Mutating a minibinder against the copper chaperone PCu(A)C

The binder covers a patch of strands on PCu(A)C from Pseudonocardia, along with the neighboring loops. Hydrophobic side chains lie among charged and polar ones here, and one loop is rich in proline.

Target: MTGSLTGCGAGQLAQTSEQQSAVSGASGDVGPGIALRDVKFPYPADPTGRYPVRSAVAVLAVIINHGSHADELVAVTSPYADPAQMVGTTQIPPDRNLVCGPDPAQPASPLIVGSVRVVLVTNTVLRAGLDTPVTFRFRQAGEVTLLVPMAA

Starting binder, 77 residues: SEIERILKKFEKKVGKDKIIELTEEEAEIIANSNLLRLPKDKLPFGVAEEFPSDDDGYYYIFQKLAEDLYQLKRIKR

Predicted structure:
């Protein structure tokens, strides 16, 4: 089309759209059945908004299996950390949620199969306001990389 | 009920008895319904709310799982 669209399309609305992911966590889909929702790190305890190198960072998420077959979270990785340690429930039956959280104790619910504690140990400083690539791998659905923000 | 009307629309799209991810508007309608009467942002995390169904062999679960994540599902008794 014409070159005038490139100049006009860089207006105020384009600038505001770059901030939408930091509010509610990252979201994405893996294969036909797995949904990742509200994926984020807790805000760091450091008042300057940083996780130091070699610190433990919890991964918060809700994982939904919309598919017809059970699946399993098998790995969570990032170039900026060692592969995650995972403790708890990793199998996800059809039509159920798996909750990634800091505490494996979970409220009883017909919609939630269980919880898993997923912890990355950083190999660099992670800063609030910047997103960190994190790859989630499932036995059946495959994998996806999300740009994970810190919670506000 | 308004909840039943919403659910019948979704059952045509995704089928019965599946987890439904609600929009913010749909979650607000259900939370403010005559059965619950709460703003959606006042719902506690992880607490499942049971609603009656027109089909008495079933009930509904409405649940807030994250700040912007609300789910609804029909459950067989």
């Amino acid at each position: 089309m014409t070159g005038s669209l490139t100049g006009c399309g860089a207006g105020q609305l384009a600038q505001t759209s770059e901030q939408q992911s930091a509010v509610s966590g990252a979201s994405g889909d893996v294969g036909p059945g797995i949904a990742l929702r509200d994926v984020k790190f807790p805000y760091p305890a450091d008042p300057t908004g940083r996780y130091p190198v070699r610190s433990a960072v919890a991964v918060l998420a809700v994982i939904i299996n919309h598919g017809s077959h059970a699946d399993e979270l098998v790995a969570v990785t990032s170039p900026y950390a060692d592969p995650a340690q995972m403790v708890g429930t990793t199998q996800i039956p059809p039509d159920r949620n798996l909750v990634c959280g800091p505490d494996p104790a979970q409220p009883a619910s017909p919609l939630i199969v269980g919880s898993v504690r997923v912890v990355l140990v950083t190999n660099t400083v992670l800063r609030a306001g910047l997103d960190t690539p994190v790859t989630f791998r499932f036995r059946q659905a495959g994998e996806v990389t999300l740009l994970v923000p810190m919670a506000a | 009920s308004e909840i039943e009307r919403i659910l019948k629309k979704f059952e045509k799209k995704v089928g019965k008895d599946k987890i439904i991810e609600l929009t913010e508007e749909e979650a607000e309608i259900i939370a403010n319904s005559n059965l619950l009467r709460l703003p959606k942002d006042k719902l506690p995390f992880g607490v499942a709310e049971e609603f009656p169904s027109d089909d008495d062999g079933y009930y509904y679960i409405f649940q807030k799982l994250a700040e912007d994540l609300y789910q609804l599902k029909r459950i067989k008794r």

All structures and outcomes here are a model's predictions, not laboratory measurements. Each variant is built on the baseline, the best design so far, and compared with it. Mutations are always in the binder, and the residues they contact belong to the target.

1. E21T and E25G. The binder's loop residue Glu21 forms a salt bridge with target Arg37, hydrogen-bonds to His66 and packs against Ile64 and His66, while helical Glu25 has no stable contact. The variant ranks far worse. Neither replacement holds on to the target. Threonine is probably too short and lacks the charge for Arg37, though glycine may also weaken the helix.

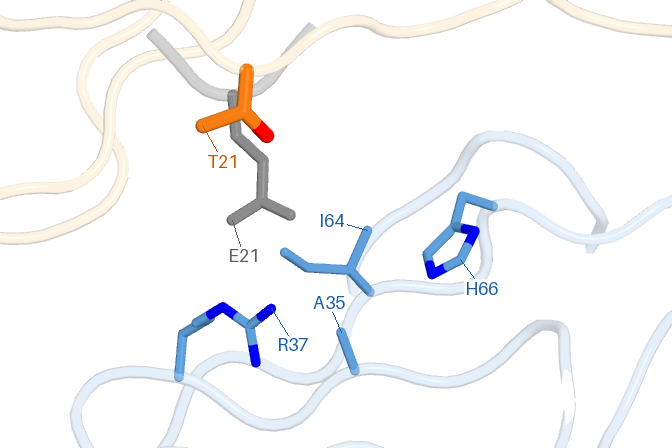
E21T near Arg37, Ile64 and His66, with the old side chain gray, the new one orange and target residues blue. Throughout, dashed lines are the polar contacts of just the one model drawn; the text counts only contacts that most of the models share.

2. I19Y, A48H, Q63W and L69V. Loop residue Ile19 nestles against target Ile64, His66, Asp95 and Arg96. On the binder's strands, Ala48 grazes Ser109, Gln63 hydrogen-bonds to it, and Leu69 rests on Arg37 and Val62. Predicted affinity decreases sharply. The model cannot place this binder reliably, so crowding by the new rings is only a guess.

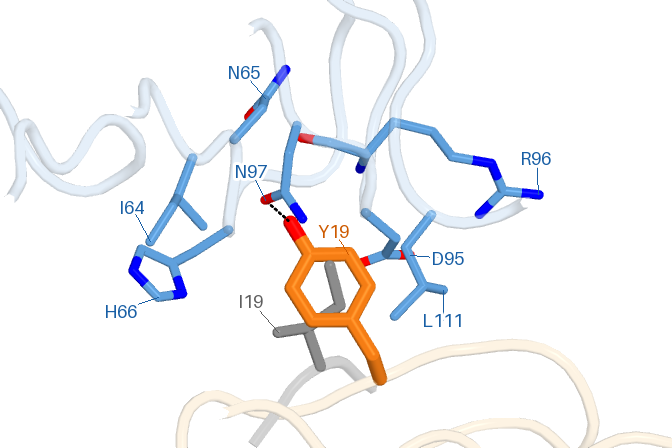
I19Y with target Ile64, His66, Asp95 and Arg96.

3. I19P, I29K, G46Y and Q71E. Besides packing, Ile19 makes a backbone hydrogen bond to target Asp95. Helical Ile29 has no lasting contact, Gly46 brushes Pro107, and Gln71 hydrogen-bonds to Asn97. The calculation strongly disfavors the set, and no trustworthy pose emerges. Proline lacks a backbone NH and may distort the loop, but any of the four could contribute.

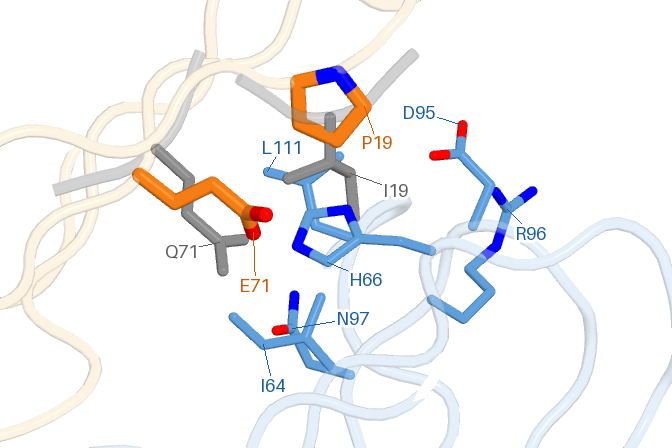
I19P and Q71E, overlaid on the baseline pose, near target Ile64, Asp95 and Asn97.

4. D17E, K18P, Q63L and Q71L. Asp17 skims target Asp95, while Lys18, Gln63 and Gln71 hydrogen-bond to the His66 backbone, Ser109 and Asn97, respectively. The ranking is about the same, and the baseline stays. Those hydrogen bonds vanish, but Glu17 pairs with Arg96, Leu71 packs against Ile64, and other binder residues bond to His66. Gains and losses plausibly cancel.

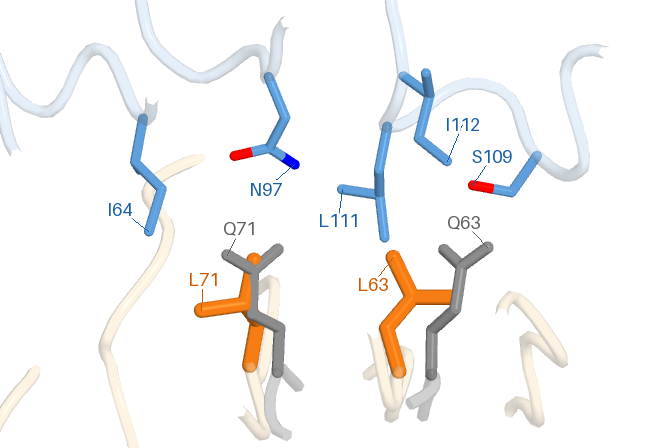
Q63L and Q71L with target Ile64, Asn97 and Ser109.

5. E21V, L69Y, K73Y and I75K. Glu21 and Leu69 both contact target Arg37. Lys73 lies on Leu111, near the like-charged Arg96, and Ile75 grazes Pro110 and Leu111. The predicted effect is negative. The binder shifts, and Val21 keeps the packing but loses the salt bridge and hydrogen bond. Both tyrosines find hydrophobic partners, apparently too little compensation.

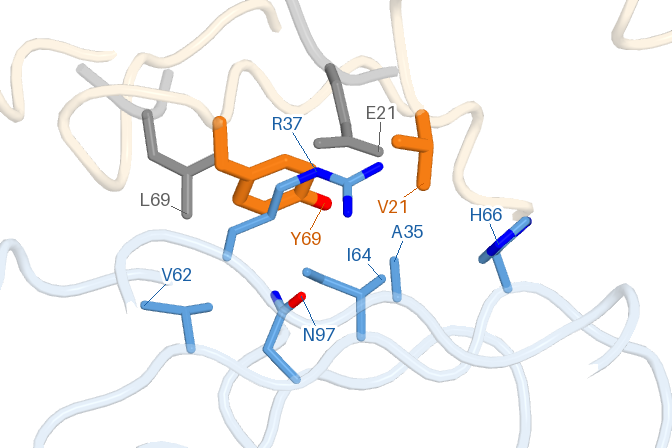
E21V and L69Y with target Arg37, Val62, Ile64 and His66.

6. I61V and L65I. Both sit on the binder's second strand, Ile61 against target Pro110 and Leu111, and Leu65 against Val62, Asn97 and Ile112. This variant ranks better and becomes the baseline. Val61 keeps both partners, and Ile65 trades Asn97 for Leu111. Binder Phe45 now reaches Gln106, Gln63 meets Leu111, and Lys73 bonds to the Pro110 backbone. The pair may let the target's proline-rich loop settle closer.

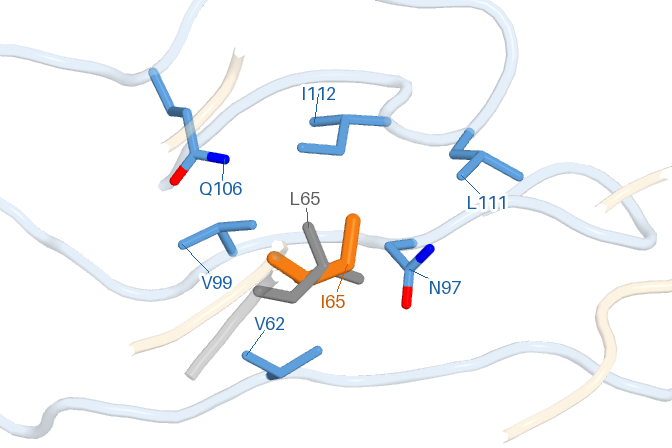
L65I with target Val62, Asn97, Leu111 and Ile112.

7. E21L, Q63Y, I65V and A66Q. Glu21 holds target Arg37, Gln63 contacts Ser109 and Leu111, Ile65 lies against Val62, Leu111 and Ile112, and Ala66 is at the fringe of Asp38 and Val62. The variant ranks far worse, with no dependable placement. Losing the glutamate again is a plausible cause, though it is not isolated.

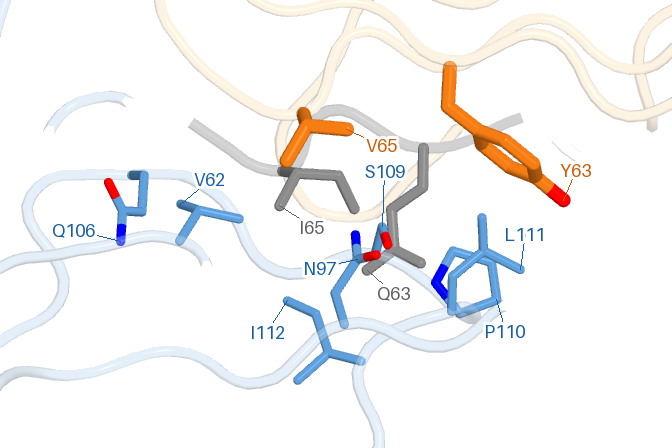
I65V and Q63Y with target Val62, Ser109, Leu111 and Ile112.

8. Q63E and I65L. Gln63 hydrogen-bonds to target Ser109 and shares Leu111 with Ile65, which also contacts Val62 and Ile112. The predicted effect is strongly negative. Glu63 only skims Ser109 and Leu111, Leu65 packs against Asn97 and Ile112, and the binder's Lys18 and Ile19 lose hold of His66. In this setting, the new charge may lack a good partner.

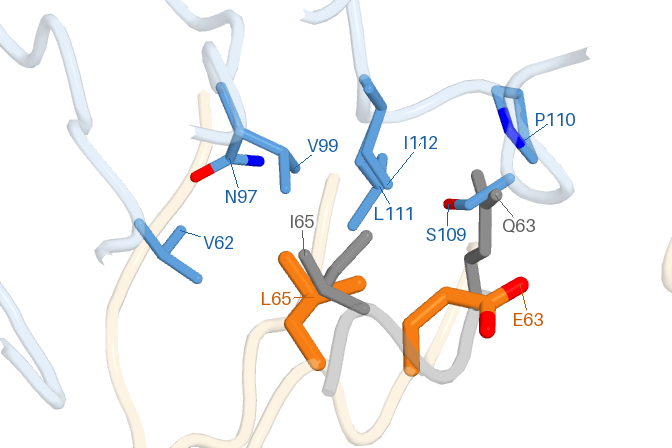
I65L and Q63E with target Val62, Asn97, Ser109 and Ile112.

9. E21S and F45V. Glu21 engages target Arg37, Ile64 and His66, and Phe45, also in a loop, leans on Gln106. Predicted affinity decreases. Ser21 and Val45 hardly reach the target, and neighboring binder contacts with His66 and Arg37 fade too. This suggests that the long glutamate helps steady its surroundings.

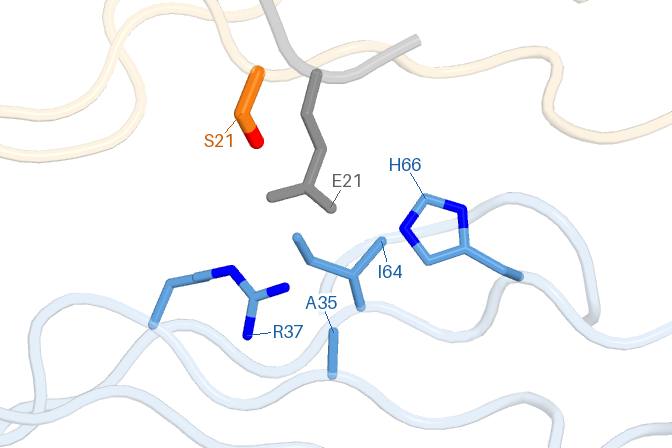
E21S with target Arg37, Ile64 and His66.

10. K18P, I19T, Q63H and L69G. Lys18 bonds to the target's His66 backbone and pairs with Asp95, Ile19 now reaches Leu111 as well, Gln63 contacts Ser109 and Leu111, and Leu69 covers Arg37 and Val62. The set is heavily disfavored by the calculation, and its position is uncertain. Lost hydrophobic bulk at 19 and 69 is a reasonable suspect, since K18P also appears in the neutral variant 4.

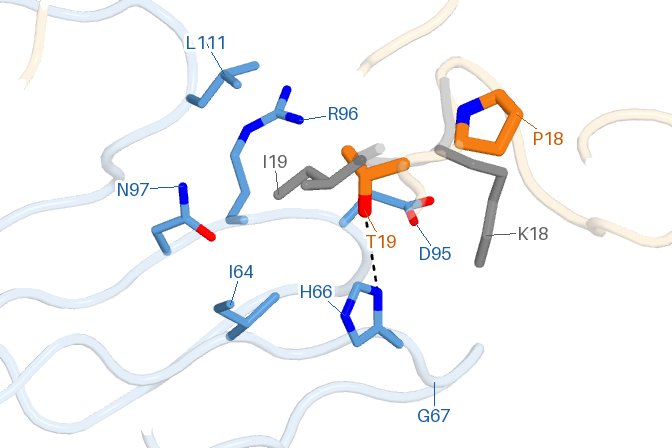
I19T and K18P with target Ile64, His66 and Asp95.

11. V61L and I75E. Both binder residues rest on target Pro110, and Val61 also on Leu111. The variant ranks worse. Leu61 retains its partners and Glu75 gains a salt bridge to Arg96, but binder Phe45 leaves Gln106 and Ile65 leaves Leu111. The larger leucine may nudge the target loop away, outweighing the new charge pair.

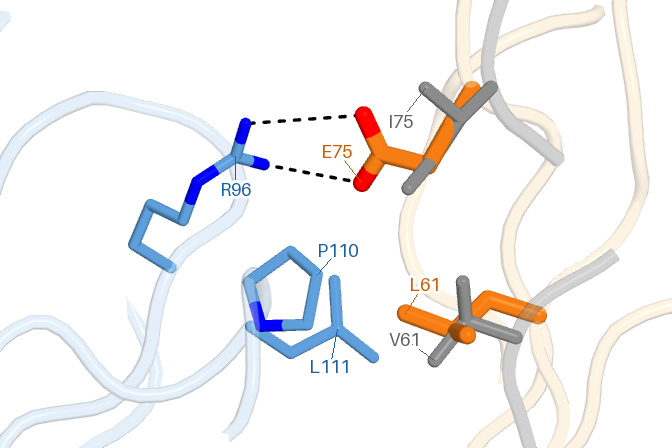
V61L and I75E with target Arg96, Pro110 and Leu111.

12. D17E, I19M, A66T and L69S. Asp17 and Ala66 make only glancing contacts, whereas Ile19 packs broadly around target Ile64 and Leu69 covers Arg37 and Val62. Predicted affinity decreases steeply. Met19 keeps only Asp95, and Ser69 scarcely reaches Arg37. Thr66 gains packing with Asp38 and Val62, but that probably cannot replace the lost hydrophobic coverage.

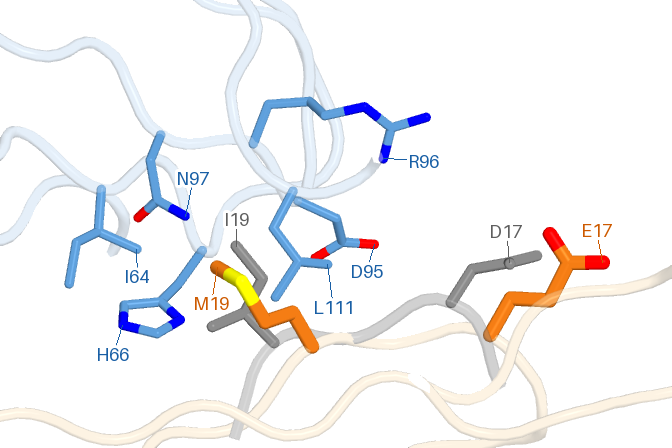
I19M and D17E with target Ile64, His66, Asp95 and Arg96.

13. V61P and I65M. Val61 contacts target Pro110 and Leu111, and Ile65 contacts Val62, Leu111 and Ile112. The pair ranks far worse, and the model settles on no reliable complex. Proline generally disrupts strand hydrogen bonding, making it the likelier cause, although methionine is not tested alone.

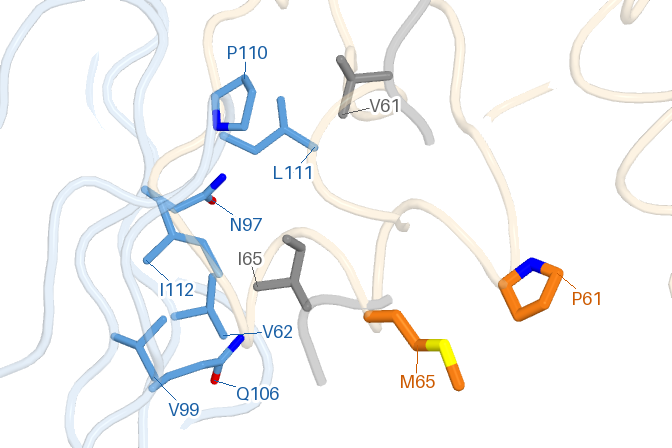
I65M and V61P, overlaid on the baseline pose, near target Val62, Pro110, Leu111 and Ile112.

14. Q63F and I65H. Gln63 supplies a hydrogen bond to target Ser109, and Ile65 sits among Val62, Leu111 and Ile112. The calculation disfavors the change. Phe63 packs against Leu111 and Ile112 without that bond, His65 meets Val62, Asn97 and Ile112, and binder Phe45 loses Gln106. Polar histidine may suit this largely hydrophobic spot poorly.

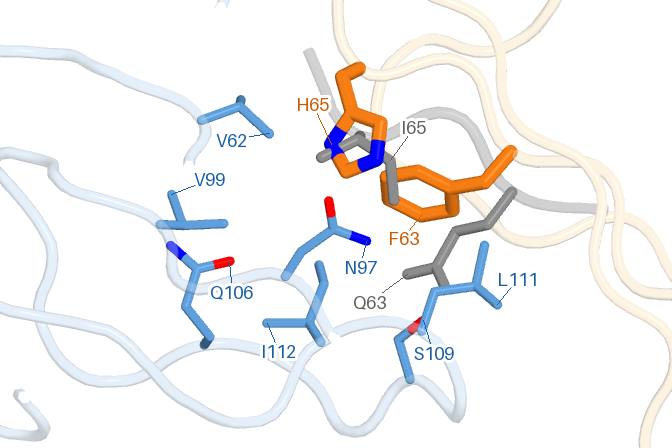
I65H and Q63F with target Val62, Asn97, Leu111 and Ile112.

15. V47S, Q63E, I65L and Q71N. Val47, on the first strand, has no stable contact. Gln63 contacts target Ser109 and Leu111, Ile65 lies against Val62, Leu111 and Ile112, and Gln71 hydrogen-bonds to Asn97. Predicted affinity increases, and all four mutations enter the baseline. Glu63 hydrogen-bonds to both Asn97 and Ser109, and Leu65 covers Val62, Asn97 and Ile112. Binder Gly46 forms a backbone-to-backbone bond with Ser109, against which Ala48 now packs.

Q63E and I65L alone rank far worse in variant 8, so V47S, Q71N or both make the difference, despite touching the target only lightly. Perhaps the shorter Asn71 frees Asn97 for Glu63, while Ser47 lets its strand approach Ser109.

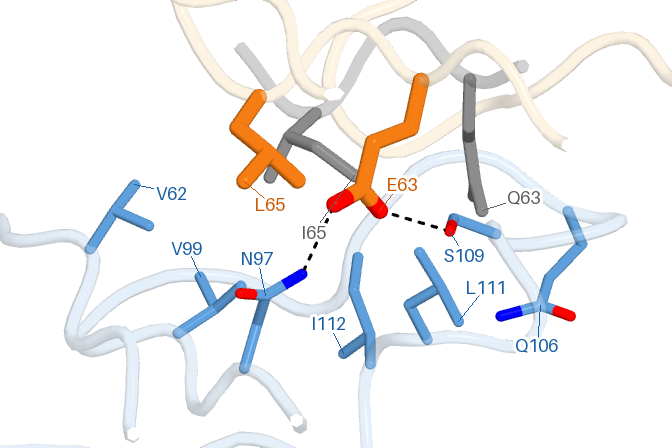
I65L and Q63E with target Val62, Asn97, Ser109 and Ile112.

16. I19E, L65M, A66S and K73L. Ile19 and Leu65 pack around target Ile64 and Val62, respectively, Ala66 touches Asp38, and Lys73 pairs with Asp95 while lying on Leu111. The predicted effect is strongly negative, and the binding geometry is unresolved. Placing glutamate near Asp95 while removing the lysine could create repulsion.

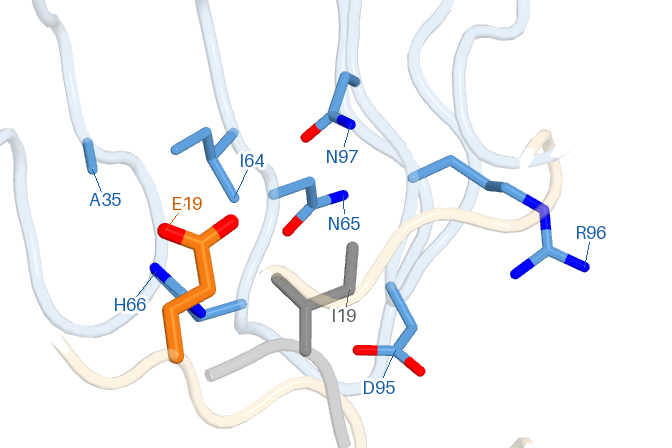
I19E, overlaid on the baseline pose, near target Ile64, His66 and Asp95.

17. K18Y, E63V, K73Y and I75M. Both lysines contact target Asp95, Glu63 bridges Asn97 and Ser109, and Ile75 brushes Leu111. The variant ranks far worse. The binder moves, Tyr73 turns to Asn97 and Ile112, and Val63 makes only faint contact. Binder Ile19 loses its bond to Asp95, and Ala48 leaves Ser109. Removing the polar anchors at 63 and 73 probably allows the slip.

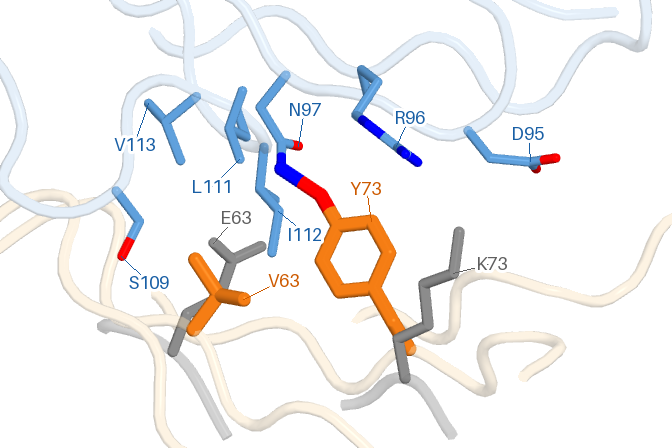
K73Y and E63V with target Asp95, Asn97, Ser109 and Ile112.

The best design overall is variant 15, which carries V47S, I61V, Q63E and Q71N, with Leu65 restored. It ranks far better than the start, and its interface is predicted with confidence.

Final binder: SEIERILKKFEKKVGKDKIIELTEEEAEIIANSNLLRLPKDKLPFGSAEEFPSDDDGYYYVFEKLAEDLYNLKRIKR

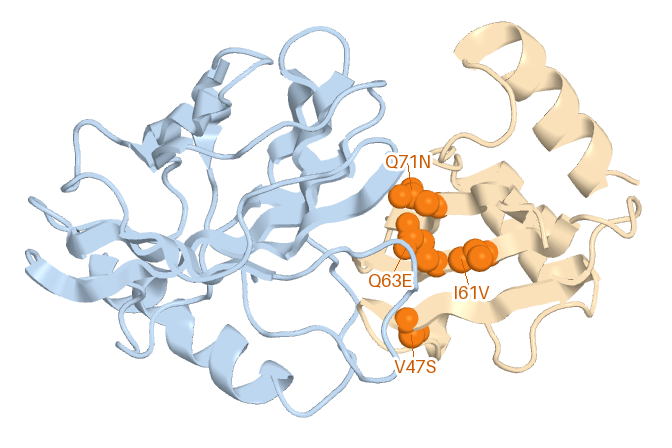
The final complex, with the target pale blue, the binder pale orange and side chains that differ from the start as orange spheres.

For this target, the predictions favor aliphatic packing bordered by well-placed polar groups. On the binder, that means Ile19 against target Ile64 and His66, Val61 on Pro110 and Leu111, leucine or isoleucine at 65 by Val62 and Ile112, and Leu69 over Arg37 and Val62. They favor Glu21 for target Arg37 and His66, Lys73 for Asp95, and small Gly46 and Ala48 beside Ser109. Glu63, bridging target Asn97 and Ser109, is favored only in the variant that also has Ser47 and Asn71.

The calculation disfavors every variant that replaces binder Ile19, Glu21, Leu69 or Lys73, puts an aromatic ring at 63, or places proline at 61. Those mutations always come with others, so treat them as things to avoid without assuming that each is harmful alone.